Reading a nanobody interface, one change at a time

The target here is a transcriptional regulator, a protein of the kind that helps control which genes are switched on; the chain shown may be only one domain of it.

Target sequence: MALTRDFTETINARVEKDSQFTIALLDEAIFLFLNGEPETARLILRDIVNATVGFEQLAIETSKPSKSLHRMLSAKGNPTMDNLTAILNVLRKKLNIDINVQTTVISS

The binder is a nanobody, a single antibody domain that usually grips its target with three loops, CDR1, CDR2 and CDR3, held on a framework.

Starting binder sequence: EVQLVESGGGLVQAGGSLRLSCAASGSNFSKSLLGWYRQAPGKQRVVVASIGTGGTLIYSNSVKGRFTISRDNAKNTVYLQMNSLKPEDTAVYYCWLFDGSLNLYWGQGTQVTVSS

Backbone model:
Amino acid sequence: MALTRDFTETINARVEKDSQFTIALLDEAIFLFLNGEPETARLILRDIVNATVGFEQLAIETSKPSKSLHRMLSAKGNPTMDNLTAILNVLRKKLNIDINVQTTVISS
Amino acid sequence: EVQLVESGGGLVQAGGSLRLSCAASGSNFSKSLLGWYRQAPGKQRVVVASIGTGGTLIYSNSVKGRFTISRDNAKNTVYLQMNSLKPEDTAVYYCWLFDGSLNLYWGQGTQVTVSS
């Protein structure tokens, strides 16, 4: 009794059809950046970009070449903080969301 | 290989409650985004709730205040507590797991039927 990859939908098809899933993915990427897992976070952002604005529109909105943005969000990318925040701001506006952060003290 | 098994569905009268469970195996559960979606007959799948690796909870407006998602990383299980059920909640409910390698997995589903 098992689900296998044969029943798995691609991330892009689901993201295009369900804004709540896209919002959950963006929230997860931000959490991962803040908690030291930036490679996974960049790959999630890349897929969000591909499923929403696309890299051509992102290039227009950030005034950066599309190839540079692709490289920034690759597994080996290393965007500057300014470039990362510009990308996140485009996605936040496209999704029409407000991002809120809560920090808690870890209990021992 | 990742496997997800839902349970806890059934027939319930309007106003009632059900608790769904989804047991996962073959995944890095604690590092995965988890959630539930539902699909009513003839309708598109819609996400109901999600819970992030840090515990962030996101609900659709149609279930906010009535449904609660939770996870138990020690048991590799995600739950959906459904209260104040309405006939429009009738659907097949699927748990889903998104790992960091951009793979989305989902179970075979469990039927929830809410009679008026």
């Amino acid at each position: 009794m098992a689900l296998t990859r044969d029943f798995t939908e691609t991330i892009n098809a689901r993201v295009e059809k369900d804004s709540q899933f896209t919002i959950a993915l963006l929230d997860e990427a931000i959490f991962l950046f803040l908690n030291g897992e930036p490679e996974t976070a960049r790959l999630i952002l890349r897929d969000i970009v591909n499923a929403t604005v696309g890299f051509e529109q992102l290039a227009i909105e950030t005034s950066k070449p599309s190839k540079s943005l692709h490289r920034m969000l690759s597994a080996k990318g290393n965007p500057t903080m300014d470039n990362l925040t510009a990308i996140l701001n485009v996605l936040r506006k496209k999704l029409n969301i407000d991002i809120n952060v809560q920090t808690t003290v870890i209990s021992s | 290989e990742v496997q997800l098994v839902e349970s806890g569905g059934g027939l319930v009268q309007a106003g009632g409650s059900l608790r769904l469970s989804c047991a996962a195996s073959g995944s890095n559960f604690s590092k995965s985004l988890l959630g539930w979606y539902r699909q009513a007959p003839g309708k598109q799948r819609v996400v109901v709730a999600s819970i992030g690796t840090g515990g962030t909870l996101i609900y659709s407006n149609s279930v906010k205040g009535r449904f609660t998602i939770s996870r138990d990383n020690a048991k590799n299980t995600v739950y959906l507590q459904m209260n104040s059920l309405k006939p429009e909640d009738t659907a097949v409910y699927y748990c889903w797991l998104f790992d960091g390698s951009l793979n989305l997995y989902w179970g075979q589903g469990t039927q929830v039927t809410v009679s008026s």

Residues are numbered sequentially along each chain. The structures and outcomes below are all computed: each result is a predicted shift in binding, and nobody has measured it.

In the starting model, the nanobody sits across a largely helical face of the target. That face mixes greasy residues (F21, A24, L25, L43, I44) with acidic ones (D27, E28, E37). From CDR1, binder K31 forms a salt bridge with target E37, and L33 packs against A24 and E28. In CDR2, T53 hydrogen-bonds to E28 through both its backbone and its side chain, while I58 rests on I23 and A24. CDR3 supplies most of the greasy contact: W96 and L104 on F21, F98 on I11, L25 and I44, and L102 on L43 and I44. The framework helps too, with the backbone of V47 hydrogen-bonded to D18. Each round below changes the best design so far, called the reference.

The first round combined G52→P in CDR2 with F98→Y and G100→R in CDR3. Against the target, this variant was predicted to perform far better than the starting design, and it became the reference. G52 had only grazed E28, whereas P52 packed on A24 and D27. Y98 kept its predecessor's hold on L25 and I44. G100 had made little contact, but R100 formed salt bridges with E28 and E37 and lay against L32. Opposite charges probably helped, though the three changes arrived together and can't be ranked.

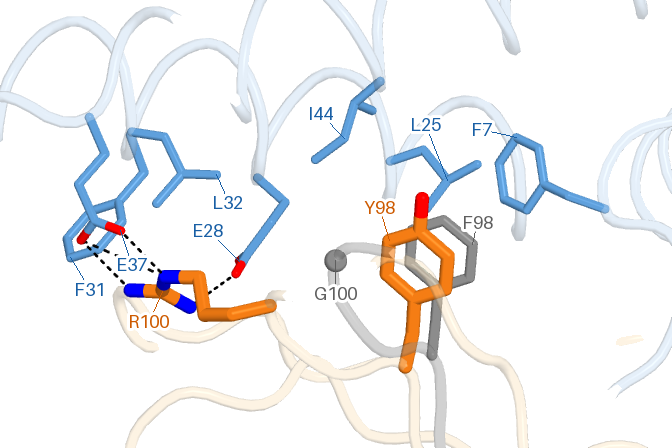
Close-up of F98→Y and G100→R, with old side chains gray, new ones orange and target residues, including L25, E28, E37 and I44, in blue. Dashes in these pictures mark polar contacts in a single prediction; the text follows the consensus of the predictions, so the two can differ.

Next came L33→V in CDR1. Predicted binding to the target improved, tentatively, and the change was kept in a new reference. L33 had packed on A24 and L25; the shorter V33 packed on E28 instead. Valine is as greasy as leucine but smaller, so it may simply fit better here, although the contacts alone don't make the gain obvious.

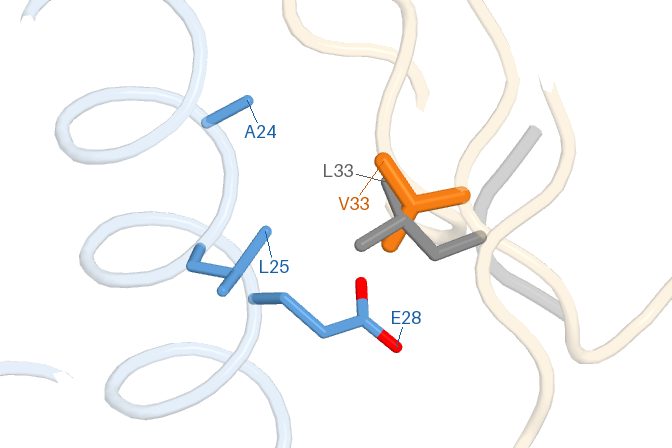
Close-up of L33→V with target residues A24, L25 and E28.

A triple change followed: Y59→H in CDR2, with L102→W and L104→W in CDR3. The binder bearing it was predicted to engage the target far less tightly than the reference, which stayed in place. Before, Y59 had grazed Q20, L102 had packed on L43 and I44, and L104 had packed on F21. The model couldn't place the new side chains reliably. Two bulky tryptophans may have been too large for the space, but the three changes can't be separated.

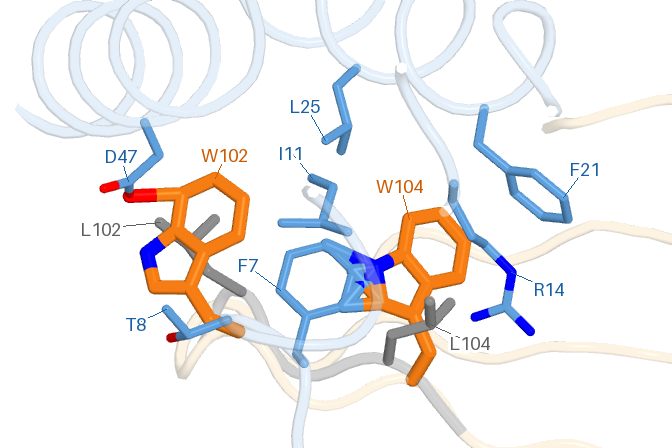
Close-up of L104→W and L102→W with target residues including F21, L25 and D47.

R100→L tested the CDR3 arginine by itself. Against the target, the variant was predicted to perform far worse than the reference and was dropped. R100 had bridged to E28 and E37 and packed on L32. Leucine can cover a greasy neighbor but has no charge to offer two acids, which is the likely reason for the loss. Its own position was not predicted with any confidence.

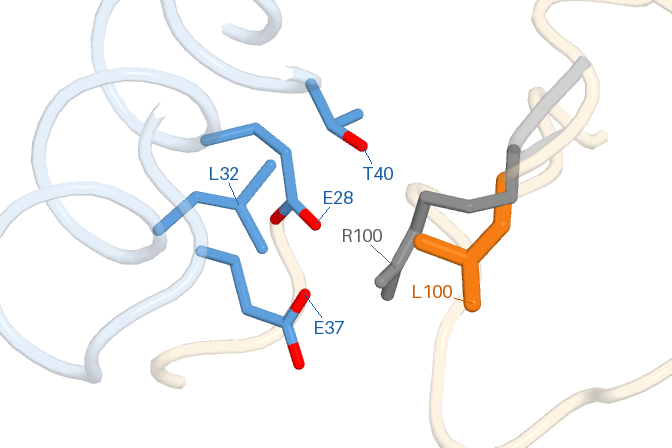
Close-up of R100→L with target residues E28, L32, E37 and T40.

Y98→K put a positive charge in the middle of CDR3. Binding to the target was predicted to fall sharply, so the reference stood. Y98 had packed on I11, L25 and I44, all greasy residues. A charged lysine is a poor match for such surroundings, which probably explains the drop, though no trustworthy arrangement emerged for it.

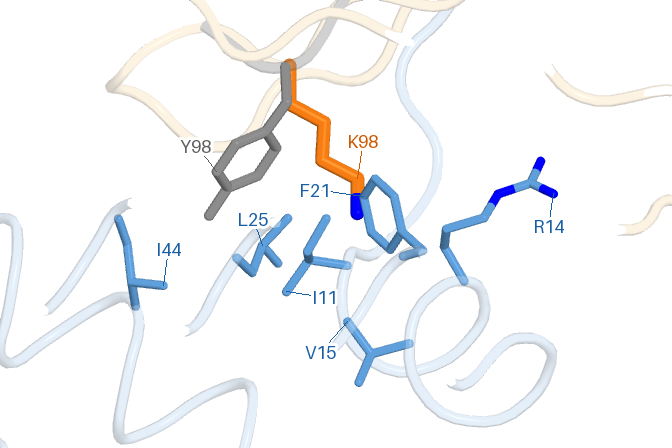
Close-up of Y98→K, laid onto the earlier design's pose, with target residues including I11, F21, L25 and I44.

With T53→N in CDR2, the binder was predicted to engage the target far less tightly than the reference did, and it was not carried forward. N53 kept the backbone and side-chain hydrogen bonds to E28 and the packing on F31, and even added packing on E28. Elsewhere, T56 lost its packing on D27 and R100 its packing on L32. Those losses seem modest beside so large a drop, so the contacts don't fully explain it.

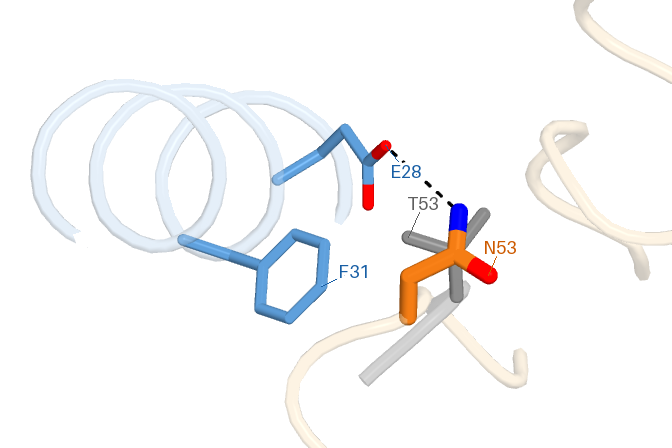
Close-up of T53→N with target residues E28 and F31.

P52→Y replaced the compact CDR2 proline with a large aromatic. Against the target, the variant was predicted to perform far worse than the reference, which remained. P52 had packed on A24 and D27; Y52 had no dependable position in the model. Sheer size is a plausible cause.

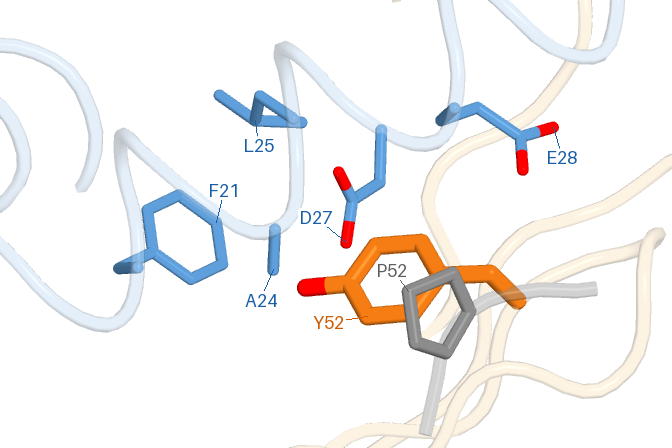
Close-up of P52→Y with target residues including A24, D27 and E28.

Another combination joined P52→G in CDR2 to S101→D and L104→F in CDR3. Predicted binding to the target was reduced, tentatively, and the reference was unchanged. G52 only brushed E28, giving up the proline's packing on A24 and D27. D101, like S101, had no lasting contact. F104 kept F21 and added I11 and L25, while R100 let go of L32. The lost proline contact may have mattered, but the design doesn't isolate it.

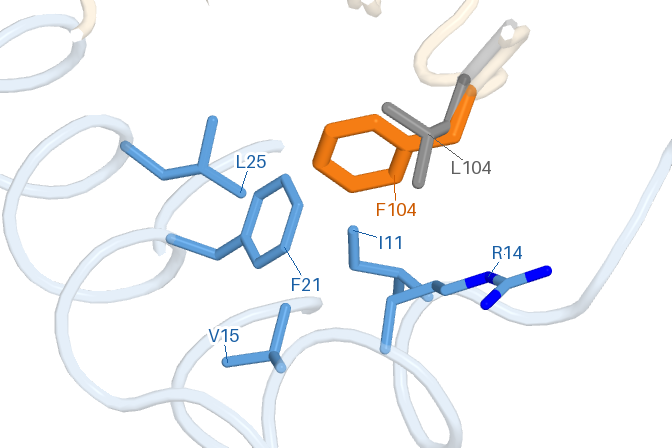
Close-up of L104→F with target residues including I11, F21 and L25.

G54→N added a polar side chain to CDR2. The binder bearing it was predicted to engage the target less tightly than the reference did, and it was set aside. G54 had come only lightly against E28 and F31. N54 gained a hydrogen bond to D27 and packing on F31, yet R100 lost its packing on L32. On contacts alone this looks close to an even trade, so the reason remains unclear.

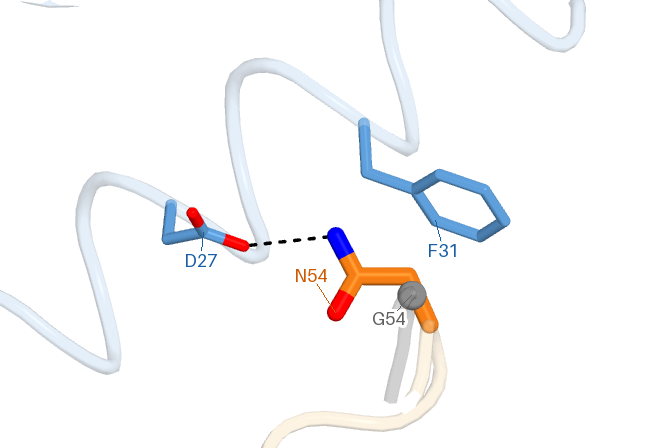
Close-up of G54→N with target residues D27 and F31.

W96→L shrank a CDR3 aromatic. Against the target, the variant was predicted to perform worse than the reference, which held. Both W96 and L96 packed on F21. The model also gained I58 packing on Q20 and a hydrogen bond from Y98 to D47, and binder R45 moved away from the like-charged R14. Leucine offers F21 a smaller, non-aromatic surface, which may outweigh those gains.

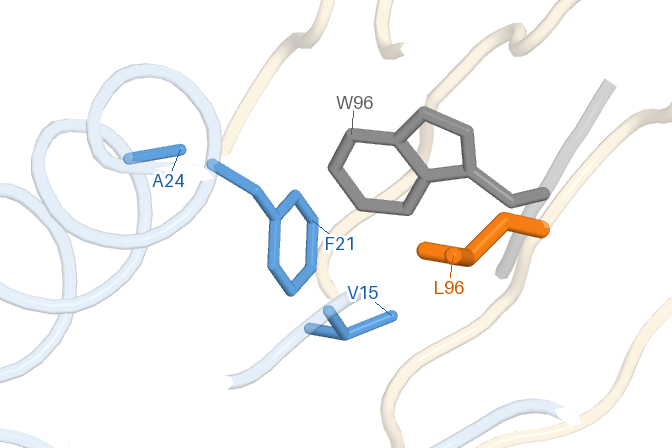
Close-up of W96→L with target residues V15, F21 and A24.

T53→K returned to the CDR2 threonine. Binding to the target was predicted to drop steeply, and the reference stayed. A lysine might be expected to suit nearby E28, but no convincing placement was found for it. T53 had paired hydrogen bonds to E28 with packing on F31; the longer, charged side chain may not fit that compact arrangement.

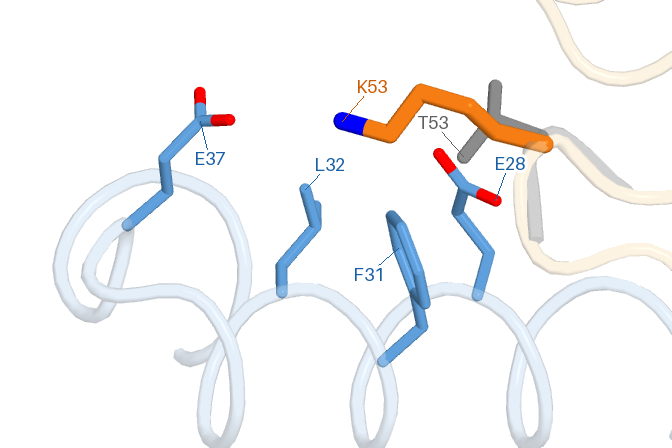
Close-up of T53→K, laid onto the earlier design's pose, with target residues E28, F31, L32 and E37.

L102→E placed an acid in CDR3. The binder bearing it was predicted to engage the target less tightly than the reference did, so it was not kept. L102 had packed on L43 and I44. E102 formed a salt bridge with R46 and a backbone hydrogen bond to D47, but its negative charge also sat close to D47's. R100 picked up packing on T40 and I44 while losing its salt bridge with E37. Repulsion from D47 is one likely cost.

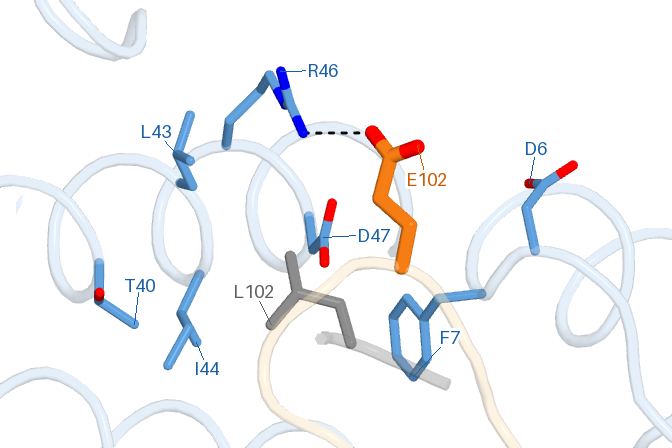
Close-up of L102→E with target residues including L43, I44, R46 and D47.

S50→F enlarged a small residue in CDR2. Against the target, the variant was predicted to perform far worse than the reference, which was retained. S50 had lightly touched Q20 and A24. The model was unsure where F50 should go, and the likeliest problem is bulk at a tight spot.

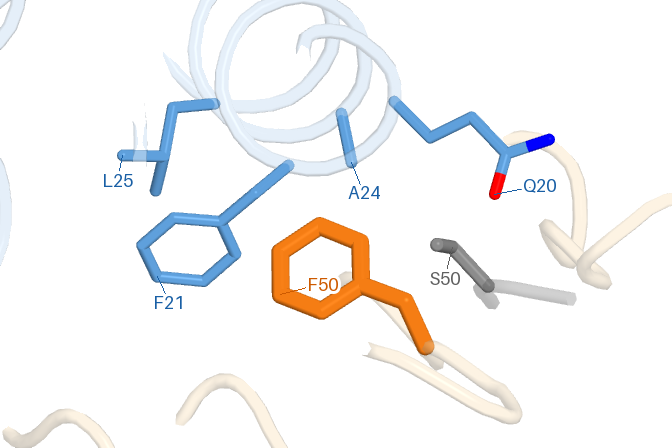
Close-up of S50→F with target residues Q20, F21, A24 and L25.

P52→N swapped the CDR2 proline for a polar residue. Predicted binding to the target was reduced, tentatively, leaving the reference in place. N52 hydrogen-bonded to D27 but gave up packing on A24 and D27. T56 lost both its hydrogen bond to D27 and its packing there, and R100 lost L32. The new hydrogen bond probably didn't repay what went missing.

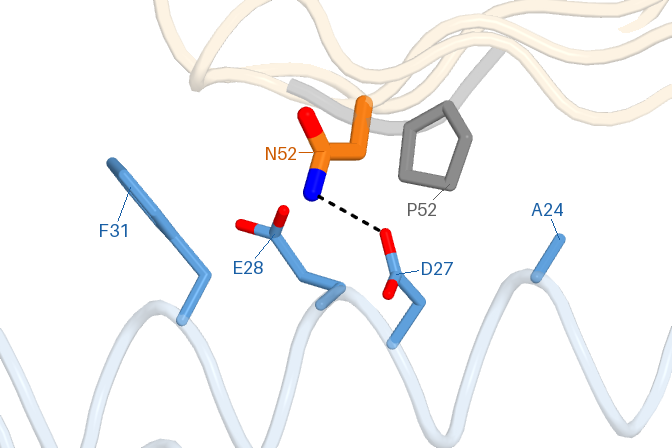
Close-up of P52→N with target residues A24, D27, E28 and F31.

Y105→W exchanged one CDR3 aromatic for another. The binder bearing it was predicted to engage the target about as tightly as the reference did, and the reference was kept. Neither side chain had a steady target contact, which fits the flat result. The overall pose shifted and R100 lost its packing on L32, a hint that this particular loss need not be costly.

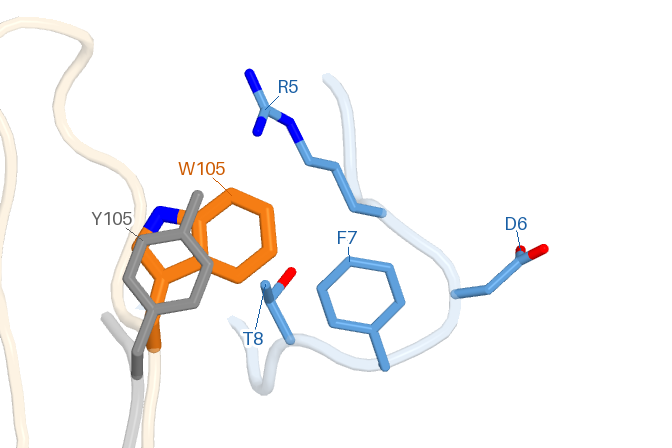
Close-up of Y105→W with target residues R5, D6, F7 and T8.

Y59→R put a positive charge near the end of CDR2. Against the target, the variant was predicted to perform worse than the reference and went no further. Tyrosine and arginine alike only skimmed Q20. R100 again lost L32, but the contacts give no clear reason for the decline.

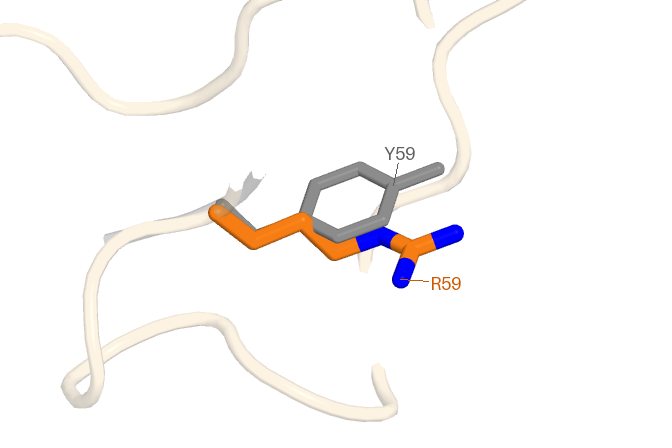
Close-up of Y59→R, with no target residue near enough to be drawn.

T56→L in CDR2 was then combined with R100→I and L102→N in CDR3. Binding to the target was predicted to fall by a large margin, and the reference stood. T56 had hydrogen-bonded to D27, R100 had bridged to E28 and E37, and L102 had packed on L43 and I44. None of the replacements settled into a credible position. Losing the arginine's charge probably hurt, but the shares of the three can't be told apart.

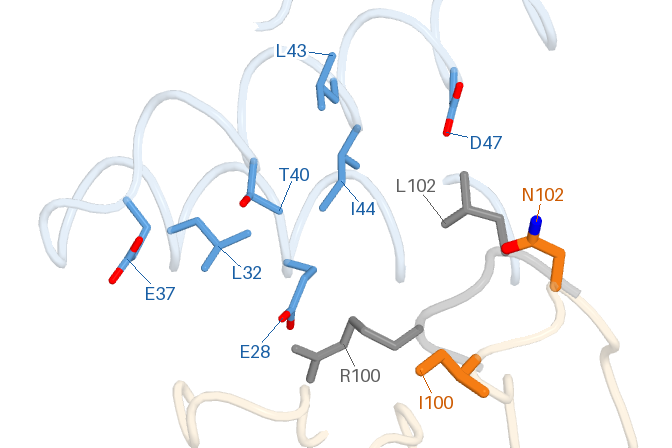
Close-up of L102→N and R100→I with target residues including E28, E37, L43, I44 and D47.

L102→R gave CDR3 a second arginine. Predicted binding to the target improved, tentatively, and this became the new reference. R102 kept L102's packing on L43 and I44 and added a salt bridge with D47, despite sitting near the like-charged R46. Binder Q3 also gained packing on L3. Attraction to D47 without loss of the greasy contact is the likely benefit.

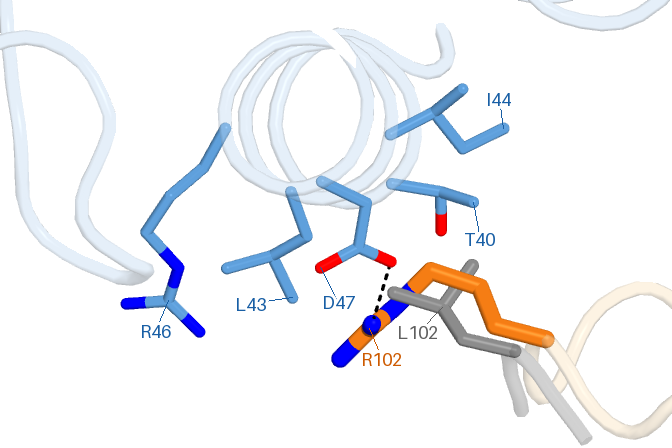
Close-up of L102→R with target residues T40, L43, I44, R46 and D47.

That last variant is the overall best, predicted to bind far better than the starting design. It carries L33→V, G52→P, F98→Y, G100→R and L102→R.

Final binder sequence: EVQLVESGGGLVQAGGSLRLSCAASGSNFSKSVLGWYRQAPGKQRVVVASIPTGGTLIYSNSVKGRFTISRDNAKNTVYLQMNSLKPEDTAVYYCWLYDRSRNLYWGQGTQVTVSS

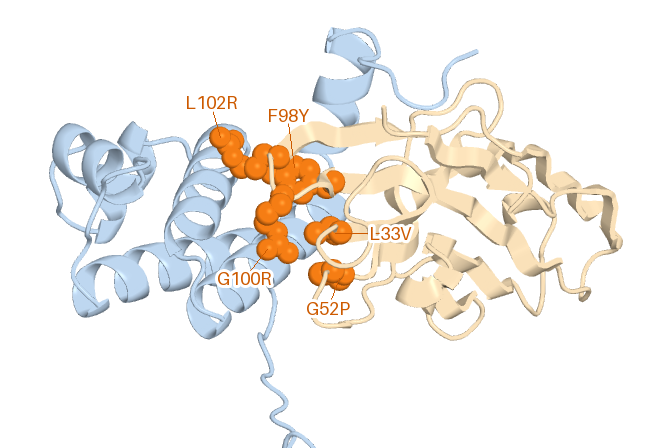
The whole final complex, with the target pale blue, the binder pale orange and the side chains that differ from the start shown as orange spheres.

What does this target want from a binder? The predictions favor greasy contact ringed by well-placed positive charge. In CDR3, position 100 needs an arginine facing E28 and E37; leucine there was predicted to be much worse. Position 102 favors a side chain that can lie on L43 and I44 while reaching D47 with a positive charge, and an acid is best avoided. Position 98 suits an aromatic against L25 and I44, not a lysine. Position 96 favors tryptophan over leucine on F21. At 104, leucine remains the safe choice, since its replacements were only modelled alongside other changes.

In CDR2, position 52 favors compact proline over tyrosine or asparagine, with glycine tested only in combination. Threonine at 53 should stay, as even an asparagine that kept its hydrogen bonds fared badly. Small residues are favored at 50 and 54, and tyrosine over arginine at 59. In CDR1, valine is preferred to leucine at 33. Position 105 appears tolerant of either tyrosine or tryptophan. The broader lesson is that a new hydrogen bond or salt bridge is no guarantee of a gain: it has to come without giving up the contacts already there.